The target is a DUF4406 domain-containing protein from Brachyspira.

Target sequence: MRKLKIYLSGAITGRENYKEEFEYAKIRIKDFEAKNNKKTDKEKIKLDVIVPCHYYLNKTGKWEDYLKNDIKMLVDCDCLIDIENGSENSKGAMLEKMICISLGIPVVSLSSFLKGYPIYRYTTTRLYIK

Starting binder sequence: MFLEELKNAKTRSEYKKVLYKIFQSFFKGGLSKKEIEEIQKVFREKVIPGAKEVVKEVLDIIP

In silico complex, binder last:
């Protein structure tokens, strides 16, 4: 069984429905997991999906503090999935991608992931200081 | 500008110092989309020792 910890990234600021957008993406990913695991010719997968906006639900804090905590979770994840909800214009999502690139953590769009793209195709470019 | 500093960083300490500047600038709203994209390009070409731990350390000290 292949186990992956997946961090969801997307736009939050200025979006009234961001929580529903993240939850819908999570549902689609879990549906992909379930469909994959019903196939007898596929390796079973376990996808542990991290939805970072959950940490904002019960707090009246600074956006910076929430993002800092989310990034601490991100650096221990196997993959970032971009939920494609206007995230190309989100500085928070862009910072998260920057972090992934610096650490060699794969960045995959939700649409590519759901098509079954192998995550390891995105891990080939981590460079070392020599 | 810190792009050249990032390109030239060779030690954990040098990387930590430039990463602090990047995060500080980001949280003050001083990074454009283009600047973030340019930083991403530099990271695609660099190997950074202890990068996960350095990221966590920097995040703990930024005001």
């Amino acid at each position: 069984m292949r186990k992956l910890k997946i961090y969801l990234s997307g736009a939050i600021t200025g979006r009234e429905n961001y929580k529903e957008e993240f939850e819908y993406a999570k549902i689609r990913i879990k549906d992909f997991e379930a469909k994959n695991n019903k196939k007898t010719d596929k390796e079973k997968i376990k996808l542990d999906v991290i939805v970072p906006c959950h940490y904002y639900l019960n707090k009246t804090g600074k956006w910076e503090d929430y993002l800092k905590n989310d990034i601490k979770m991100l650096v221990d994840c196997d993959c970032l999935i971009d939920i494609e909800n206007g995230s190309e214009n989100s500085k928070g999502a862009m910072l998260e991608k920057m972090i992934c690139i610096s650490l060699g953590i794969p960045v995959v769009s939700l649409s590519s992931f759901l098509k079954g793209y192998p995550i390891y195709r995105y891990t080939t470019t981590r460079l070392y200081i020599k | 500008m810190f792009l050249e500093e990032l390109k030239n960083a060779k030690t954990r300490s040098e990387y930590k110092k430039v990463l602090y500047k990047i995060f500080q600038s980001f949280f003050k709203g001083g990074l454009s989309k283009k600047e973030i994209e340019e930083i991403q390009k530099v990271f695609r070409e660099k190997v950074i020792p202890g990068a996960k731990e350095v990221v966590k350390e920097v995040l703990d000290i930024i005001p």

All structures and outcomes described here were computed, so they are plausible predictions that no measurement has confirmed.

The first step, F43H, changed a phenylalanine in the binder's third helix that rested against the target's Met98, Ile101 and Ser102. Predicted affinity decreased, and the starting design remained the incumbent, the best design so far. Histidine reached the same residues, but its smaller, more polar ring was probably a poorer match for the greasy methionine and isoleucine.

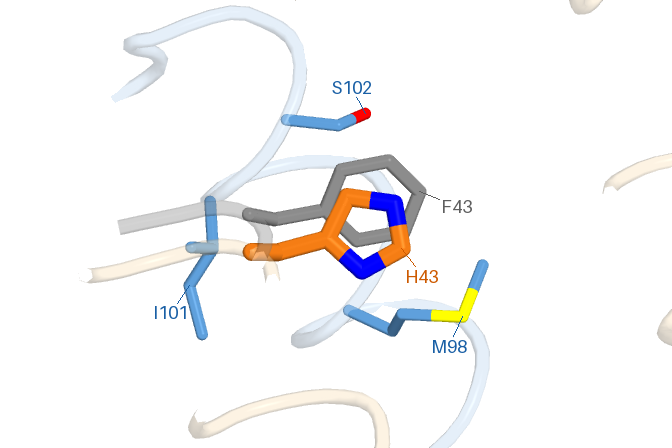
F43H beside the target's Met98, Ile101 and Ser102, with the old side chain in gray, the new one in orange and target residues in blue. Dashes in these pictures mark polar contacts in a single prediction; the text follows the consensus of the predictions, so the two can differ.

Next came Y15H, at a tyrosine in the binder's second helix that only grazed the target's Ser102. The variant was predicted to bind about as tightly as the incumbent and was not kept. Histidine made no lasting contact with the target, but there had apparently been little to lose.

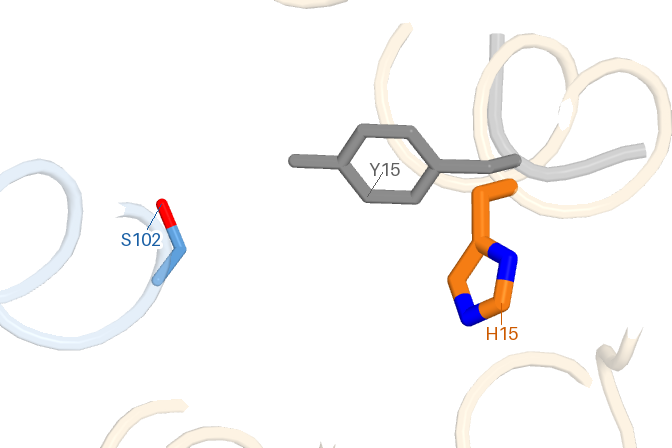
Y15H, shown with the target's Ser102.

In the binder's fourth helix, D60Q replaced an aspartate that formed a salt bridge with the target's Lys72. This design was predicted to bind more weakly, so Asp60 stayed. Glutamine found no steady partner. It can form hydrogen bonds but carries no charge, which suggests that the attraction between opposite charges was what made this contact useful.

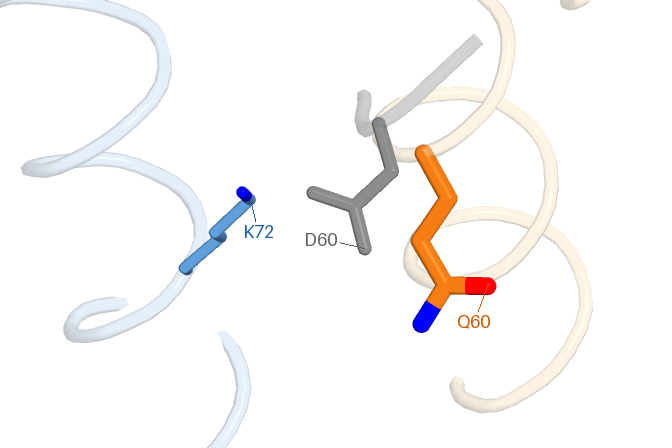
D60Q next to the target's Lys72.

One position earlier, L59E put a glutamate in place of a binder leucine that lay against the target's Lys68, Ile71 and Lys72. Predicted affinity decreased sharply, and the mutation was dropped. The binder could no longer be placed reliably on the target. An acid near lysines might look attractive, but lysine has a long hydrocarbon stem, and those stems probably combined with Ile71 to form a nonpolar patch where a charge was costly to bury.

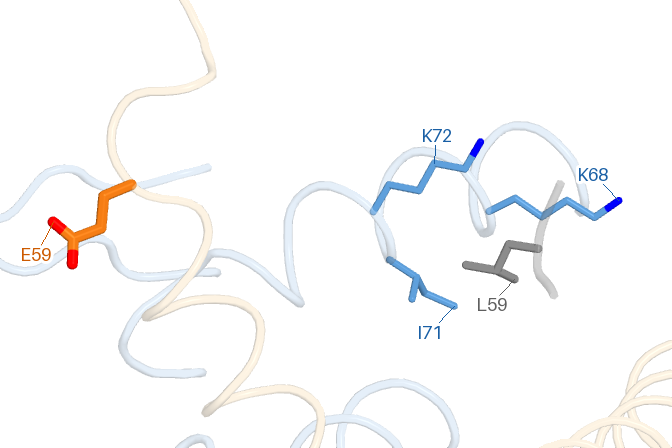
L59E laid onto the incumbent's pose, with the target's Lys68, Ile71 and Lys72.

L59G then removed the same leucine's side chain altogether. This variant was predicted to bind much more weakly than the incumbent, and Leu59 was retained. Again there was no trustworthy bound arrangement to inspect. Glycine adds no charge, so the simplest explanation for both results was the loss of leucine's hydrophobic packing, although glycine may also have loosened the helix.

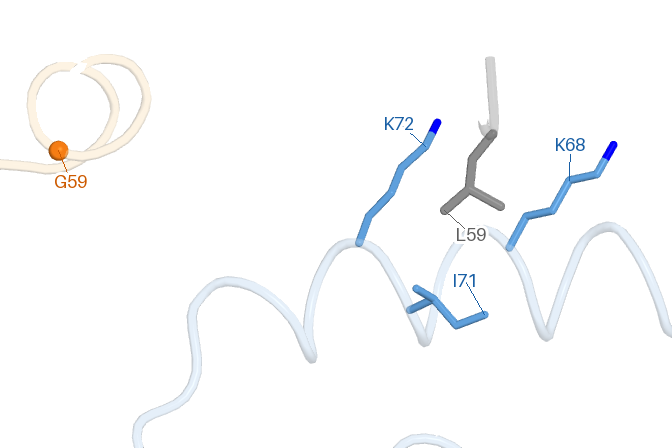
L59G superimposed on the incumbent's pose, beside the target's Lys68, Ile71 and Lys72.

K46Y altered the loop after the binder's third helix, where Lys46 had no steady contact with the target. Predicted affinity was essentially unchanged, and the incumbent stood. The tyrosine just brushed the target's Arg126, probably too lightly for its ring to bury much surface.

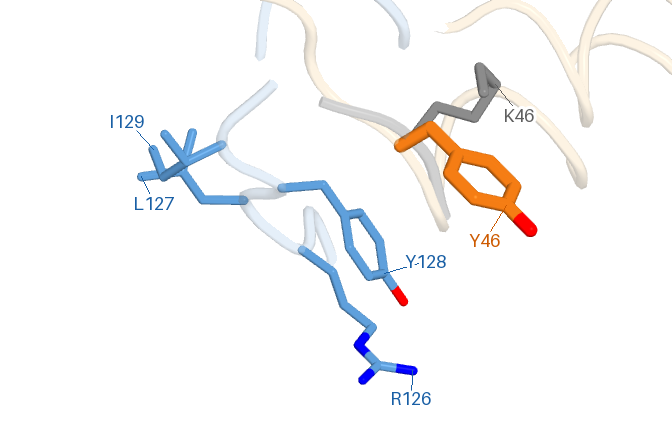
K46Y near the target's Arg126, Leu127, Tyr128 and Ile129.

Back in the binder's second helix, F23M exchanged a ring that sat against the target's Leu95 and Ile99 for a flexible chain. There was little change in predicted affinity, and Phe23 stayed. Methionine made only glancing contact with the target's Ile71 and Ile99, while the binder's Val55 picked up packing against Ile99. That new contact may have made up for what the ring had provided.

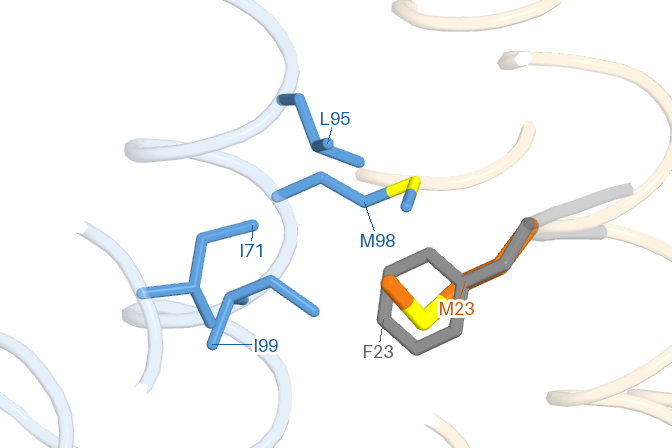
F23M among the target's Ile71, Leu95, Met98 and Ile99.

E45K reversed the charge of a glutamate in the binder's third helix that had no regular partner on the target. The variant was predicted to bind about as well as the incumbent and was set aside. Lysine found no partner either, so the sign of the charge here seemed to matter little.

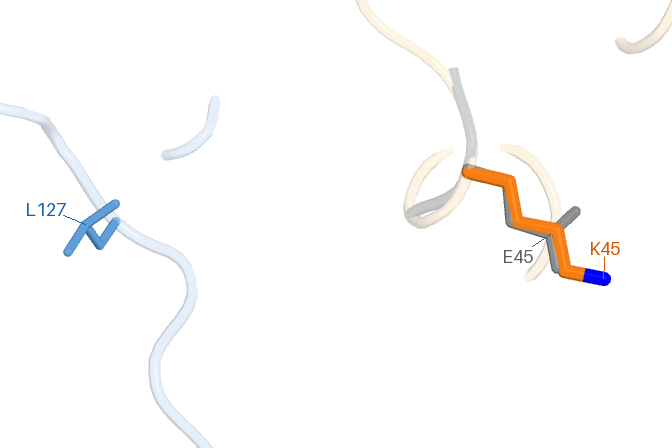
E45K, with the target's Leu127.

E45F tried a large aromatic side chain in place of that same unengaged glutamate. Predicted affinity held level, leaving the incumbent in place. Phenylalanine also failed to settle against the target. Taken together, the two steps suggested that binder position 45 lay outside the working interface, where neither charge nor hydrophobic bulk had much to act on.

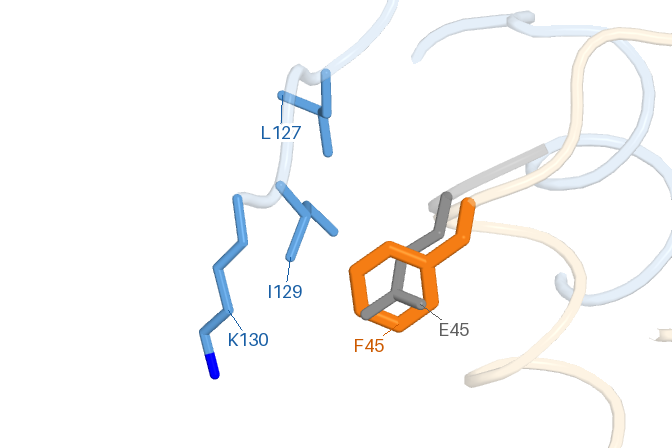
E45F, with the target's Leu127, Ile129 and Lys130.

Earlier in the same helix, I36Y enlarged a binder isoleucine that touched the target's Met94. The result was no appreciable change in predicted affinity, and Ile36 was kept. Tyrosine reached both Met94 and Met98 on the target, but hydrogen bonds disappeared elsewhere: those from the binder's Leu31, Lys33 and Gln40 to the target's Lys91, Glu88 and Met94, respectively. The extra packing and the lost bonds may have roughly cancelled.

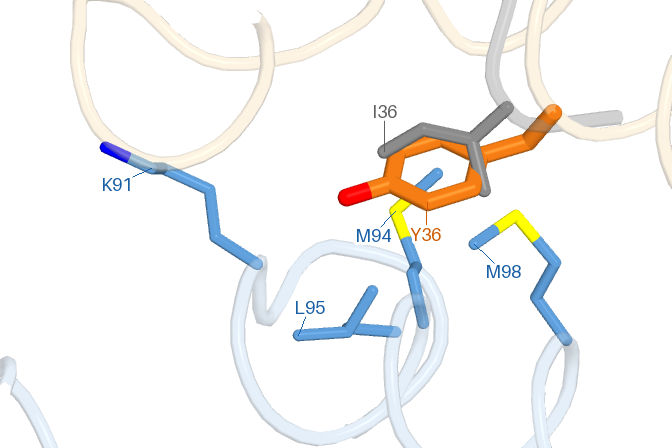
I36Y alongside the target's Lys91, Met94, Leu95 and Met98.

F26K placed a lysine in the binder's second helix, where Phe26 nestled among the target's Trp63, Leu67, Lys91 and Leu95. The design was predicted to bind far more weakly and was discarded. Lysine held no steady contact, and the binder shifted on the target. Its Leu31 and Lys33 lost their hydrogen bonds, and Lys33 also left the target's Met94. New packing of the binder's Leu31 and Val55 against the target's Met98 and Leu103 evidently did not compensate. The ring had probably anchored the binder in a largely hydrophobic site that was ill suited to a positive charge.

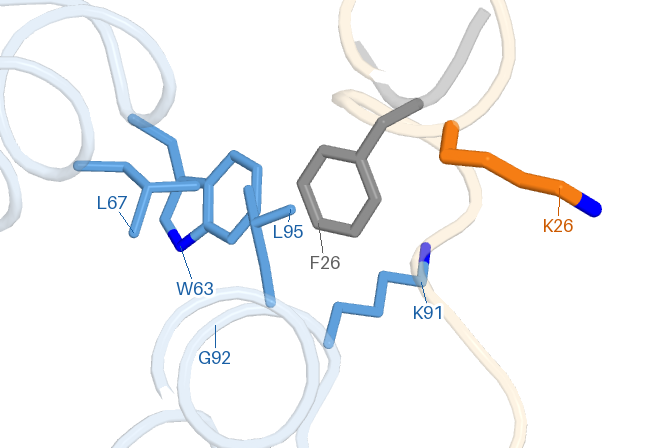
F26K with the target's Trp63, Leu67, Lys91, Gly92 and Leu95.

The following step, P49M, changed a proline in the loop between the binder's third and fourth helices, where it leaned on the target's Ile129. Predicted affinity increased, and this variant became the incumbent. Met49 lay against the target's Leu127 and Tyr128, and its backbone formed a hydrogen bond with the backbone of Leu127. Proline restricts the shape of a chain and has no amide hydrogen to donate, so replacing it may have let the loop pair with the target while also supplying a longer nonpolar side chain.

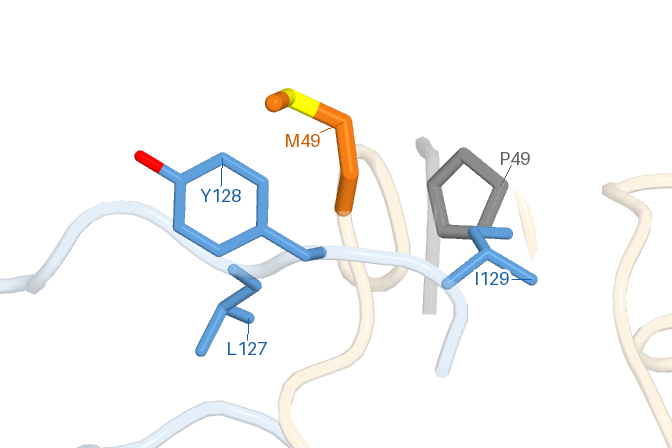
P49M beside the target's Leu127, Tyr128 and Ile129.

With Met49 in place, K33I replaced a lysine near the start of the binder's third helix, which at this stage touched only the target's Met94. The new design was predicted to bind more tightly and took over as the incumbent, carrying both mutations forward. Isoleucine kept the contact with Met94 and also fitted against the target's Asn89, Ser90 and Lys91. A compact, uncharged side chain probably suited this surface better than a flexible one bringing positive charge near Lys91. Distant changes may have helped too: the binder's Met49 now reached the target's Leu103, and the binder's Gly50 made a backbone-to-backbone hydrogen bond with the target's Ser102.

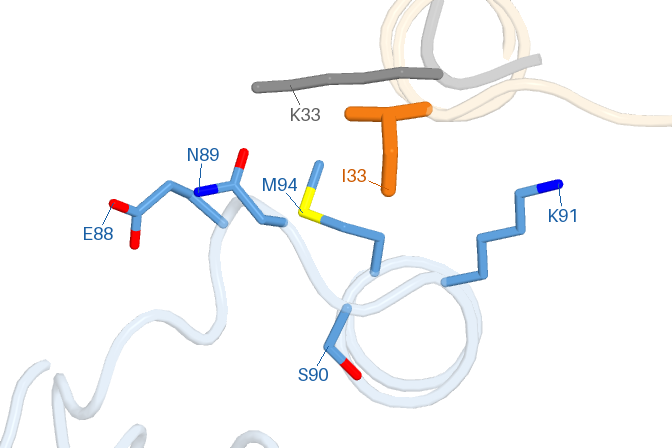
K33I with the target's Glu88, Asn89, Ser90, Lys91 and Met94.

D60W returned to the binder aspartate that paired with the target's Lys72, this time substituting tryptophan. A large decrease in predicted affinity followed, and the incumbent stood. Tryptophan only skimmed Lys72, while the binder's Arg12 lost contact with the target's Ile129 and its Met49 with the target's Leu103. As with glutamine, the missing salt bridge was a likely cause, and the bulky ring may have further disturbed how the binder sat.

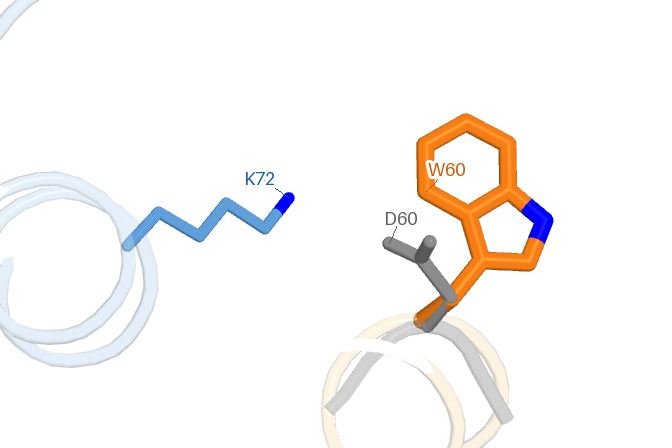
D60W next to the target's Lys72.

V55I added a single carbon to a valine in the binder's fourth helix that contacted the target's Val75 and Leu103. Predicted affinity barely moved, so Val55 stayed. Isoleucine kept the same partners, and the binder's Lys52 gained contact with Leu103. However, the binder's Met49 lost its own contact with that leucine, and the bond from its Gly50 to the target's Ser102 disappeared. The larger side chain seemed to redistribute contacts without a net benefit.

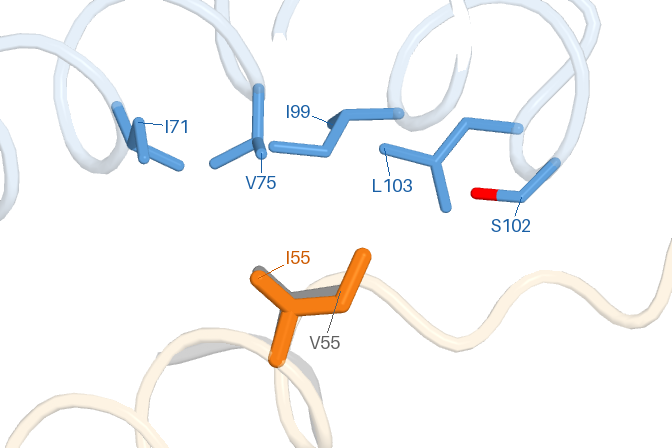
V55I among the target's Ile71, Val75, Ile99, Ser102 and Leu103.

Q24L swapped leucine for a glutamine in the binder's second helix that made no consistent contact with the target. The variant was predicted to bind much as the incumbent did and was not carried forward. Leucine stayed out of contact too, presumably leaving its added hydrophobic surface with nothing on the target to cover.

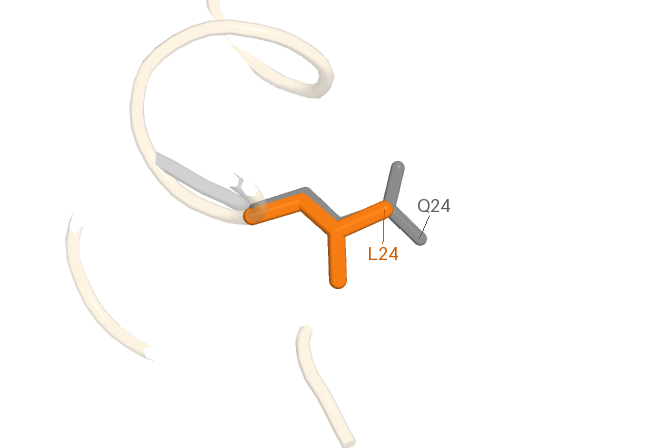
Q24L, with no target residue close enough to be drawn.

Next door, F23L put leucine in place of the binder phenylalanine that met the target's Leu95 and Ile99. This left predicted affinity about the same, and the incumbent was retained. Leucine held on to Leu95 alone. Elsewhere, the binder's Tyr15 gained a hydrogen bond to the target's Ser102 and its Leu59 regained contact with the target's Lys68, while its Met49 slipped off the target's Leu103. Together with the methionine variant, this suggested that position 23 could accept nonpolar side chains without an aromatic ring.

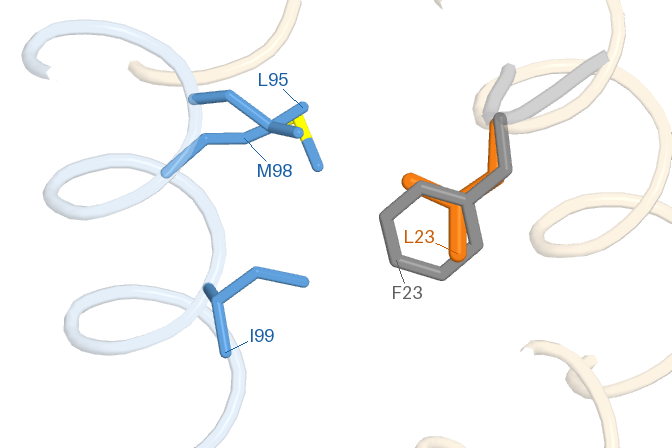
F23L beside the target's Leu95, Met98 and Ile99.

I62W changed an isoleucine in the binder's C-terminal tail, which both lay against the target's Lys68 and hydrogen-bonded to it through the backbone. The variant was predicted to bind much more weakly and was rejected. Tryptophan preserved both interactions, and the only loss was between the binder's Met49 and the target's Leu103. That contact had also vanished in steps with unchanged predicted affinity, so the contacts did not explain this result.

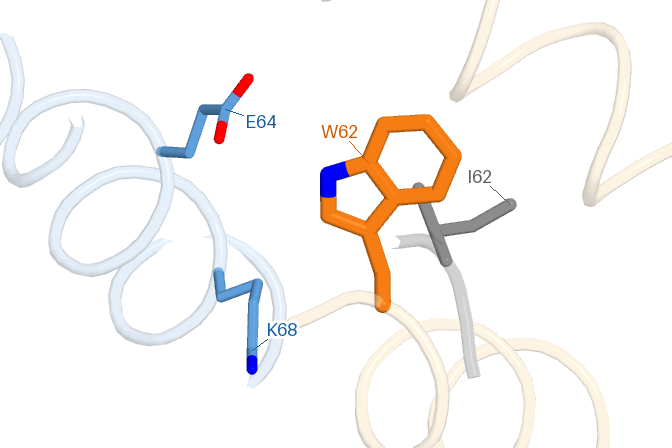
I62W with the target's Glu64 and Lys68.

The best design overall was the starting binder with P49M and K33I. It was predicted to bind far more tightly than the start, and its interface was modelled with confidence.

Final binder sequence: MFLEELKNAKTRSEYKKVLYKIFQSFFKGGLSIKEIEEIQKVFREKVIMGAKEVVKEVLDIIP

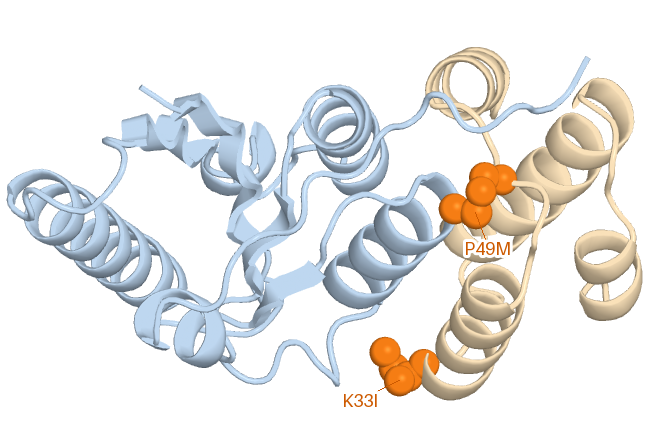
The whole final complex, with the target in pale blue, the binder in pale orange and the side chains changed by K33I and P49M as orange spheres.

Against this target, the predictions favored a binder that covered the nonpolar surfaces of the target's helices with hydrophobic side chains. The clearest anchors were the binder's Phe26, set among the target's Trp63, Leu67, Lys91 and Leu95, and its Leu59, against the target's Ile71 and Lys72. At binder position 43, phenylalanine was preferred to histidine beside the target's Met98 and Ile101, whereas position 23 tolerated phenylalanine, methionine or leucine. Alongside this packing, the predictions favored a negative charge at binder position 60 to pair with the target's Lys72.

The gains in predicted affinity came where the binder met the target's loops. Isoleucine at binder position 33 fitted the target's Asn89 to Lys91 stretch and neighbouring Met94. Methionine at binder position 49 ended up against the target's Leu103, Arg126 and Tyr128, with the adjacent binder Gly50 bonded to the backbone of the target's Ser102.

The predictions argued against putting a charge at binder position 26 or 59, stripping the side chain from 59, giving up the salt bridge at 60, or replacing the isoleucine at 62 with tryptophan. Extra bulk at 36 or 55 merely traded some contacts for others, and the mutations tried at 15, 24, 45 and 46, which had little or no contact with the target, left predicted affinity about where it was.